# Tuning a minibinder against a deazaflavin-dependent oxidoreductase

The starting design is a 90-residue minibinder that meets its target with several strands, their connecting loops and a helix. The target is a nitroreductase family deazaflavin-dependent oxidoreductase from Actinomycetes. All structures and binding outcomes here are computer predictions, not measurements.

Target sequence: MSTPDTTGSNDSARDASLSHLPDHNRRAIEITPAAGTGERIIDITTLGRRTGRRRRIEIFFYRAAGATYLCSGAGGSATDWHANLLANPDFTFHLKNGIRADLPARATPVTDPAERQAVLAEIVADLNQPHDPGTIRPTRLEDWAGSRLMRINFRRRP

Starting binder sequence: MRRVAEYLLAPPYNPSDEDDDDEYYRSPRRRYRVTVTVDGKEVPVELRIRLLPNGASIKIEFEEDDDALVRKILEKAFDAAERLIEELKR

Structure prediction before any mutation:
């Protein structure tokens, strides 16, 4: 009898990369809009494009449309982490929010304008979630139009 | 009643492009206690600011029982936090 679900068909590129992770790692990544800023803080380790040395920094990650992203936010200014990932897209995603794990990952730029719009709109809506006492400085999607946006794929360990 | 708000701002901090050899870079963190005045009332507020390469986090905490004052307090506290962020970027 056919069962359970169609999760096999959902192994598309967007969220398939989480299916191999232990449940506790997957849950730490699959944060909801109710999550606070503390749940969004990770480290990443990238390869410095100029020096060849590893660079470990603190950064926010975001969820949208069943996938995981890094985003520079408003203004669209060039940033070192983005430039390093363009030069070498393989990096380590470090969970440190109550769960510690070092996850091999690969970043891919999101360049299609319609996809960018949809993803950024969801990220901005997530940032504007009401909190007690509510949002004072709402984030505006038009301010994020130039954001550097990278989708994360969590690679299997060899 | 203790009030807590957290905000994630557009990147007020442009990370250095300089070679920082090797190590773990931990984002700057600062804690401030300020007093804001709303409708003639002075309200002490705690601000915790964290600067990240892709944004800033501001946490605002204060005691206030009157719901009608909360938004006014937050607006003034946020203004104070933005000034402090600009000073940190020096």
């Amino acid at each position: 009898m056919s069962t359970p679900d169609t999760t096999g068909s959902n192994d598309s590129a967007r969220d398939a990369s989480l299916s191999h992770l232990p449940d506790h790692n997957r849950r730490a990544i699959e944060i909801t809009p109710a999550a606070g800023t503390g749940e969004r803080i990770i480290d990443i380790t990238t390869l410095g494009r100029r020096t060849g040395r590893r660079r470990r920094i603190e950064i926010f990650f975001y969820r949208a449309a069943g996938a995981t992203y890094l985003c520079s936010g408003a203004g669209g200014s060039a940033t070192d982490w983005h430039a390093n990932l363009l030069a070498n897209p393989d990096f380590t995603f470090h969970l440190k929010n109550g769960i510690r794990a070092d996850l091999p990952a690969r970043a891919t730029p999101v360049t299609d304008p319609a996809e960018r719009q949809a993803v950024l709109a969801e990220i901005v809506a997530d940032l504007n979630q009401p909190h007690d006492p509510g949002t004072i400085r709402p984030t505006r999607l038009e301010d994020w139009a130039g954001s550097r946006l990278m989708r994360i794929n969590f690679r299997r360990r060899p | 009643m203790r009030r807590v708000a957290e905000y994630l701002l557009a990147p007020p901090y442009n990370p250095s492009d300089e070679d920082d050899d090797d190590e773990y870079y931990r984002s700057p963190r600062r804690r401030y206690r300020v007093t804001v005045t709303v409708d003639g009332k002075e309200v002490p507020v705690e601000l915790r600011i964290r600067l990240l390469p892709n944004g800033a986090s501001i946490k605002i905490e204060f005691e206030e029982d009157d719901d009608a004052l909360v938004r006014k307090i937050l607006e003034k506290a946020f203004d104070a936090a933005e000034r402090l962020i600009e000073e940190l970027k020096r």

On the binder's first strand, Glu6 hydrogen-bonds to target Thr37, and Leu8 rests against target Phe60 and Leu127. Binder Leu52 and Asn54 also meet that phenylalanine, while binder Tyr25 pairs its backbone with target Arg56. The binder's helix lies along a target loop bearing Pro133, Ile136 and Arg137.

Each step makes one mutation in the best design so far, called the parent.

## 1. S16A

Binder Ser16 sits in a loop and only grazes target Asp80. Compared with the parent, the S16A variant is predicted to bind about equally well.

Alanine makes no steady target contact, which suggests that the serine hydroxyl contributes little. The parent is kept.

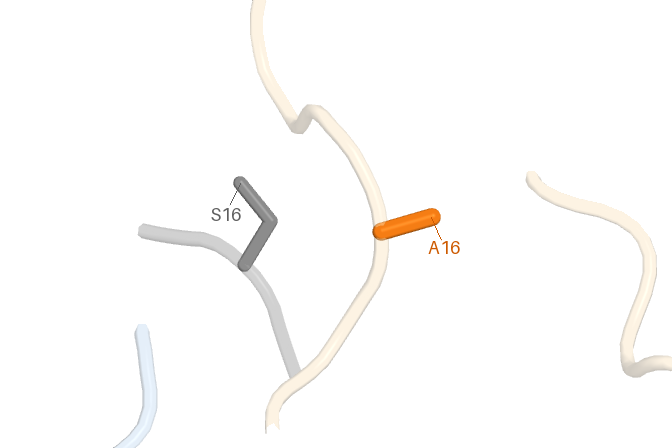
S16A with the old binder overlaid on the new pose, the old side chain gray and the new one orange; target residues, blue in close-ups, are too distant to appear. In every panel, a dashed line is a polar contact in that particular model; some don't hold up in repeat predictions, and the text doesn't count them.

## 2. N54W

Binder Asn54, in a loop, nestles against target Ile59, Phe60 and Ser72 and hydrogen-bonds to the backbone of target Phe60 and Cys71. For N54W, predicted affinity is far lower than the parent's.

The variant cannot be placed reliably on the target, so its contacts are uncertain. Tryptophan is probably too bulky here and cannot reproduce the amide's hydrogen bonds. Asparagine stays.

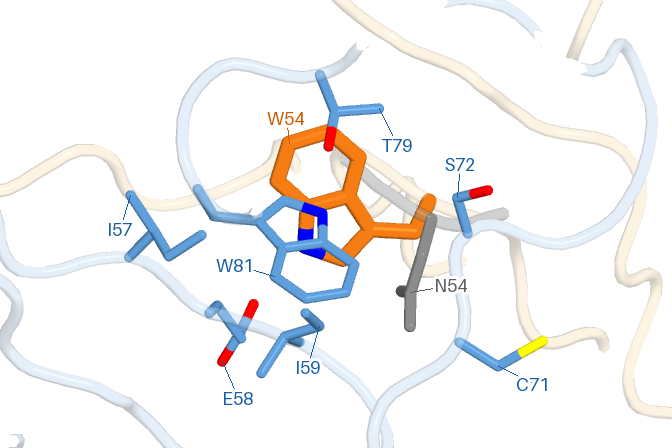
N54W among target residues including Ile59, Cys71, Ser72 and Trp81.

## 3. N14Y

Binder Asn14 is a loop residue with no steady partner on the target. In the model, the N14Y variant binds about as strongly as the parent.

Tyrosine finds no partner either. Elsewhere, the backbone of binder Glu18 gains a hydrogen bond to target Asp80 while some packing is lost, with no evident net benefit. The mutation is dropped.

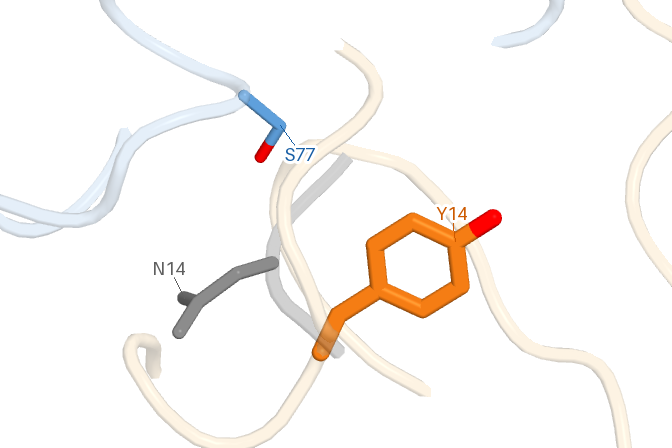
N14Y near target Ser77, with the old binder overlaid on the new pose.

## 4. L8M

Binder Leu8, on the first strand, makes hydrophobic contact with target Phe60 and Leu127. With L8M, predicted binding holds.

Methionine keeps those partners and also reaches target Thr37, Arg40 and Tyr62, though binder Ala10 loses touch with target Ala74. The cost of ordering a flexible side chain may offset its extra reach. Leucine is retained.

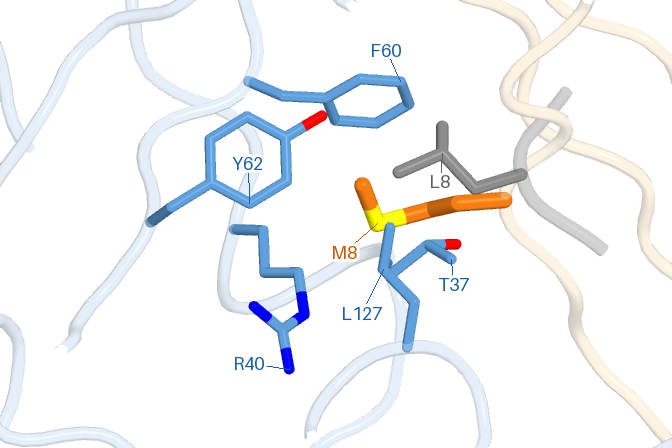
L8M with target Thr37, Arg40, Phe60, Tyr62 and Leu127.

## 5. Y25Q

Binder Tyr25, in a loop, forms a backbone-to-backbone hydrogen bond with target Arg56. Set against the parent, Y25Q is predicted to be roughly equivalent.

Glutamine makes the same bond. A contact through the main chain can be indifferent to the side chain, as this one seems to be. The parent stands.

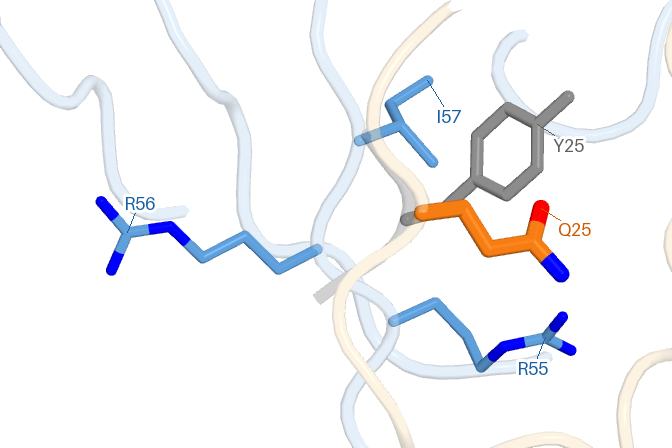
Y25Q beside target Arg55, Arg56 and Ile57.

## 6. A10P

Binder Ala10, on the first strand, lies against target Ala74. The A10P variant has higher predicted affinity than the parent.

Proline keeps that contact, and new packing appears elsewhere: binder Leu52, Ser57 and Phe78 meet target Ile41, Phe60 and Ile136, respectively. Binder Glu82 loses its salt bridge to target Arg137. Because proline restricts the backbone, it may hold the strand in a shape that seats the whole binder better. A10P is carried forward.

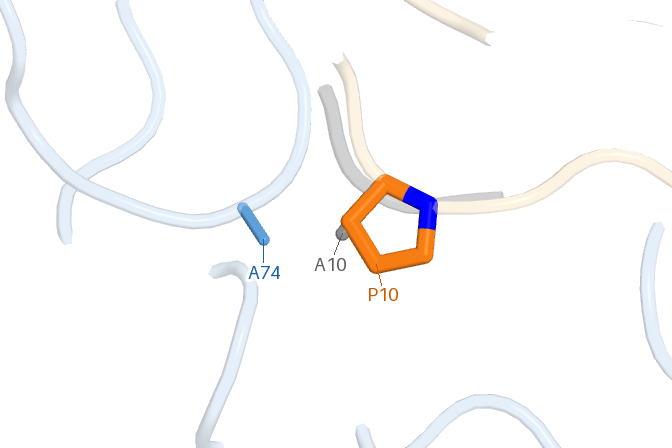
A10P next to target Ala74.

## 7. P53A

Binder Pro53, in a loop, brushes target Ile57, Glu58 and Trp81. The P53A variant is expected to bind about as tightly as the parent.

Alanine touches target Ile57 and Ile59, and its backbone hydrogen-bonds to target Glu58 and Trp81. Replacing proline frees a backbone NH for bonding but also loosens the loop, and these effects may cancel. Proline stays.

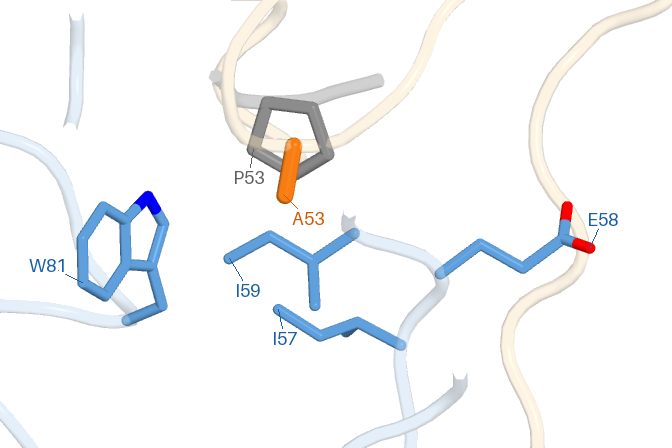
P53A with target Ile57, Glu58, Ile59 and Trp81.

## 8. R48D

Binder Arg48, on the third strand, has no lasting contact with the target. When R48D reverses its charge, predicted binding improves.

Aspartate makes no lasting contact either. Binder Tyr7 and Leu8 gain contact with target Arg137 and Trp144, respectively, but the tyrosine loses its hydrogen bond to target Gly134. Binder Arg29 loses both a salt bridge to target Glu58 and an unfavorable approach to target Lys96. These shifts do not clearly explain the gain, though longer-range electrostatics could contribute. R48D joins the parent.

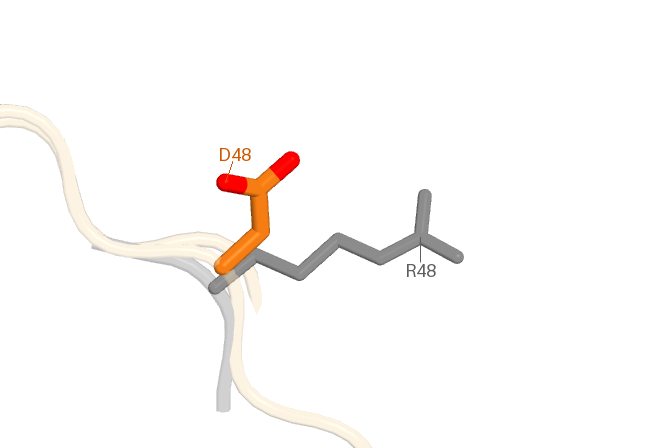
R48D, with no target residue near enough to draw.

## 9. Y7F

Binder Tyr7, on the first strand, now lies against target Thr135, Ile136 and Arg137. Measured by the same prediction as the parent, Y7F binds worse.

Phenylalanine keeps target Ile136 and Arg137 but loses Thr135, and binder Glu23 stops packing against target Arg54. Only a hydroxyl has been removed, so a polar tip may help position this residue, although the parent shows no hydrogen bond from it to the target. Tyrosine is kept.

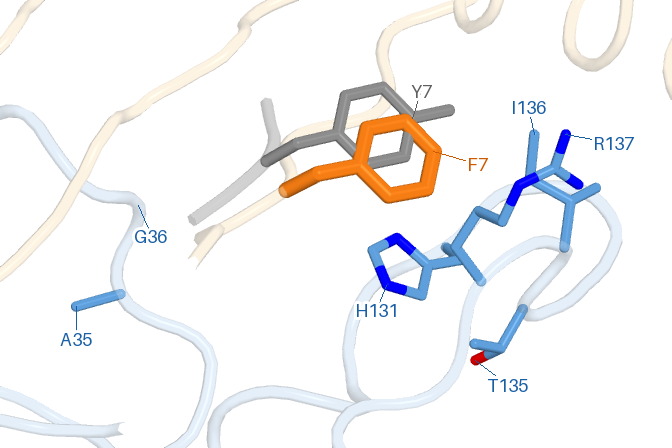
Y7F among target residues including Thr135, Ile136 and Arg137.

## 10. P11F

Binder Pro11, in the loop after the first strand, lightly touches target Ser72 and Ala74. For P11F, computed affinity is higher than the parent's.

Phenylalanine itself only skims target Ser72, Gly73 and Ala74. However, binder Pro10 gains a backbone-to-backbone hydrogen bond with target Ala74, and binder Tyr7 regains its bond to target Gly134. Binder Leu8 trades target Tyr62 and Trp144 for Arg40. The benefit plausibly comes from letting the neighboring strand settle differently. P11F is carried forward.

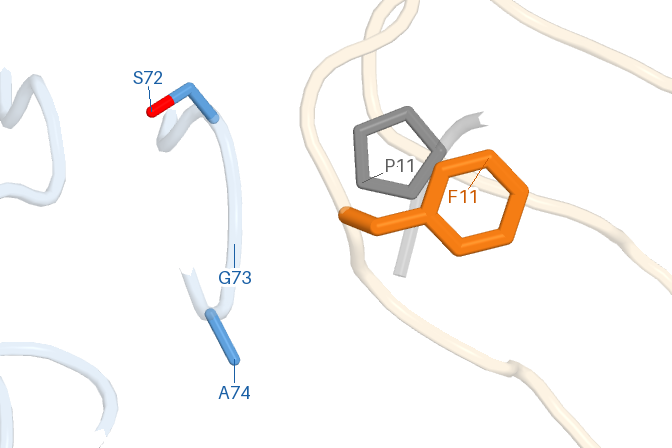
P11F beside target Ser72, Gly73 and Ala74.

## 11. P53A in the current parent

Binder Pro53 now rests against target Trp81. In this background, the P53A variant is again modelled as binding about as strongly as the parent.

Alanine touches target Ile59 and forms backbone hydrogen bonds with target Glu58 and Trp81. Losses elsewhere, including the bond between binder Pro10 and target Ala74, may balance these gains. The parent is unchanged.

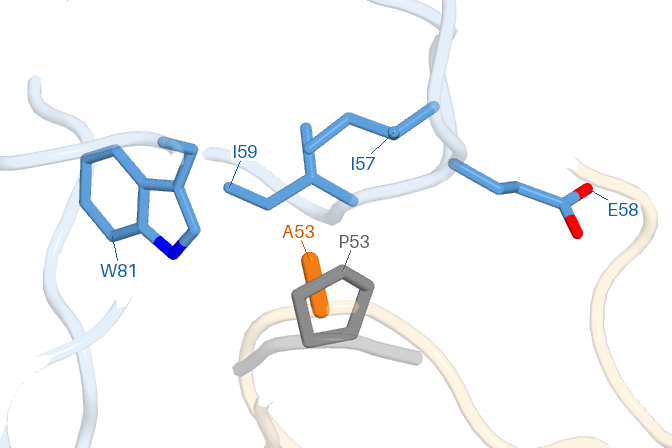
P53A in the current parent, with target Ile57, Glu58, Ile59 and Trp81.

## 12. P53G

P53G removes the binder side chain that leans on target Trp81 altogether. Predicted binding stays about level.

Glycine makes the same backbone bonds as alanine, while neighboring binder Leu52 loses contact with target Ile59. Three different residues perform similarly here, suggesting that the proline ring is dispensable but costs little. Glycine is not adopted.

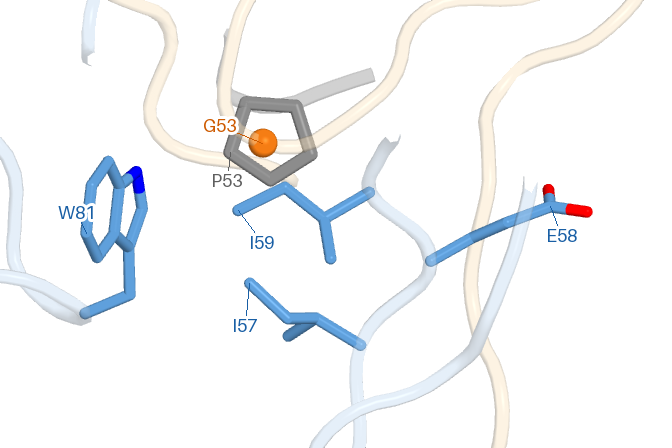
P53G near target Ile57, Glu58, Ile59 and Trp81.

## 13. Y7Q

In this parent, binder Tyr7 hydrogen-bonds to the backbone of target Gly134 and touches target Ile136. When Y7Q is compared with it, predicted binding is about equivalent.

Glutamine instead bonds to the backbone of target Ile136 and Arg137, and binder Glu75 gains a salt bridge to that arginine. Together with Y7F, this suggests that hydrogen-bonding ability matters more here than an aromatic ring. Tyrosine remains.

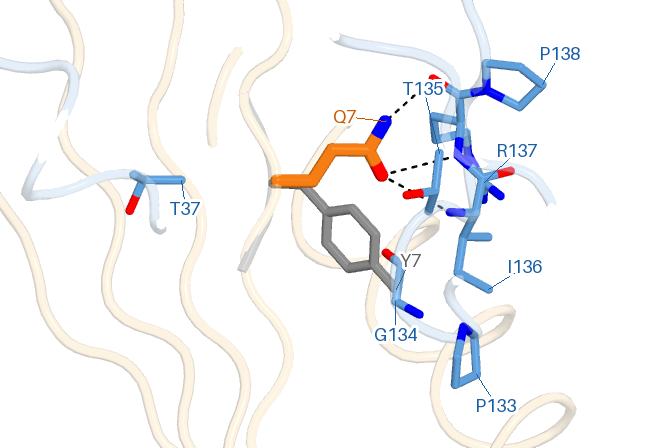
Y7Q with target Thr37 and the target stretch from Pro133 to Pro138.

## 14. F78Y

Binder Phe78, on the helix, presses against target Ile136 and Arg137. The F78Y variant has a predicted affinity similar to the parent's.

Tyrosine keeps the same partners, although binder Arg71 loses its packing against target Ile136. The shared ring probably does the work, with little help from the hydroxyl. The mutation is set aside.

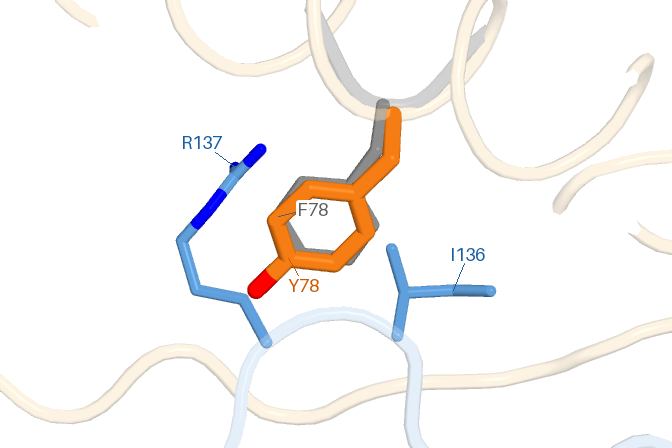
F78Y beside target Ile136 and Arg137.

## 15. N54L

Binder Asn54 still contacts target Ile59, Phe60 and Ser72 and bonds to the target backbone at Phe60 and Cys71. The N54L variant is predicted to bind far less strongly than the parent.

Leucine fits against target Ile59, Cys71 and Ser72 but makes no hydrogen bonds, and binder Glu6 and Pro10 lose bonds to the target backbone too. Since leucine is close to asparagine in size, the missing amide is the likeliest explanation common to this result and N54W. Asparagine is retained.

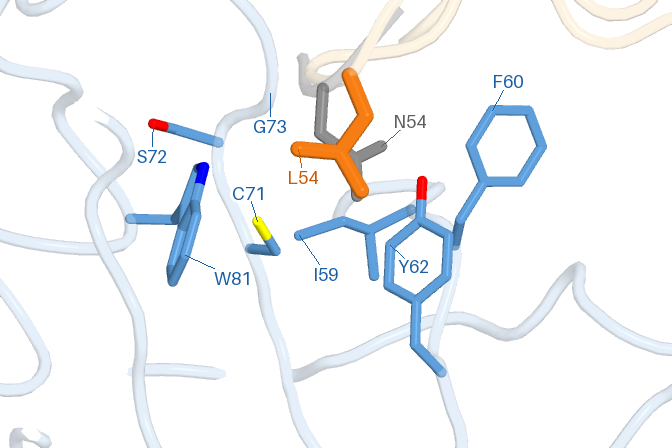
N54L among target residues including Ile59, Phe60, Cys71 and Ser72.

## 16. E75M

Binder Glu75, on the helix, lies against target Ile136. With E75M, modelled binding is essentially unchanged.

Methionine makes the same contact. The isoleucine probably meets the nonpolar portion of either side chain, leaving the charge with little role. The parent is kept.

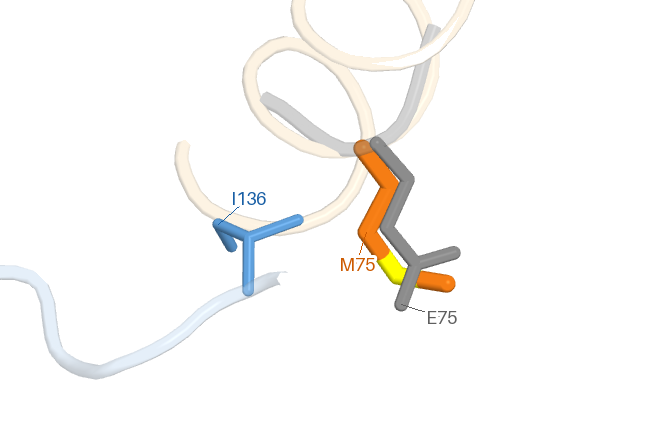
E75M next to target Ile136.

## 17. A56K

Binder Ala56, on the fourth strand, makes only glancing contact with target Phe60. Against the parent, the predicted binding of A56K is far worse.

Lysine engages that ring no more closely, and binder Pro12 loses contact with target Ser72, Gly75 and Ser77. A long, charged side chain may be hard to accommodate beside this hydrophobic patch, displacing a binder loop. Alanine stays.

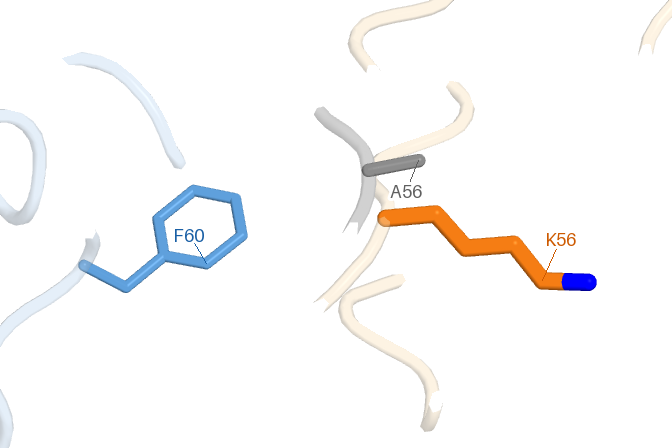
A56K beside target Phe60.

## What this target wants from a binder

The best design carries A10P, P11F and R48D, and is predicted to bind far better than the starting design, with a confidently modelled interface.

Final binder sequence: MRRVAEYLLPFPYNPSDEDDDDEYYRSPRRRYRVTVTVDGKEVPVELDIRLLPNGASIKIEFEEDDDALVRKILEKAFDAAERLIEELKR

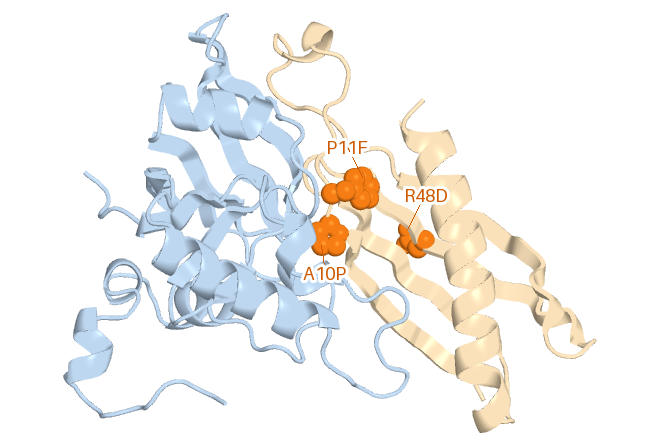
The final complex, with the target pale blue, the binder pale orange and the side chains changed by A10P, P11F and R48D as orange spheres.

The predictions strongly favor asparagine at binder position 54, bonding to the target backbone at Phe60 and Cys71. Nearby, they favor hydrophobic cover for target Phe60, supplied by binder Leu52 and by leucine or methionine at position 8, with a small residue at 56. Binder Pro10, Phe11 and Asp48 are also favored, apparently in large part through indirect effects.

Along the target loop from Pro133 to Arg137, the models prefer a side chain that can hydrogen-bond at binder position 7 and accept either phenylalanine or tyrosine at 78. Binder Leu74 adds packing there, and binder Asp79 and Glu82 form salt bridges with target Arg137, though these positions are untested. Binder positions 14, 16, 25, 53 and 75 tolerate the replacements tried.

The predictions argue against a hydrophobic replacement for binder Asn54, a long charged residue at 56, and a purely nonpolar ring at 7.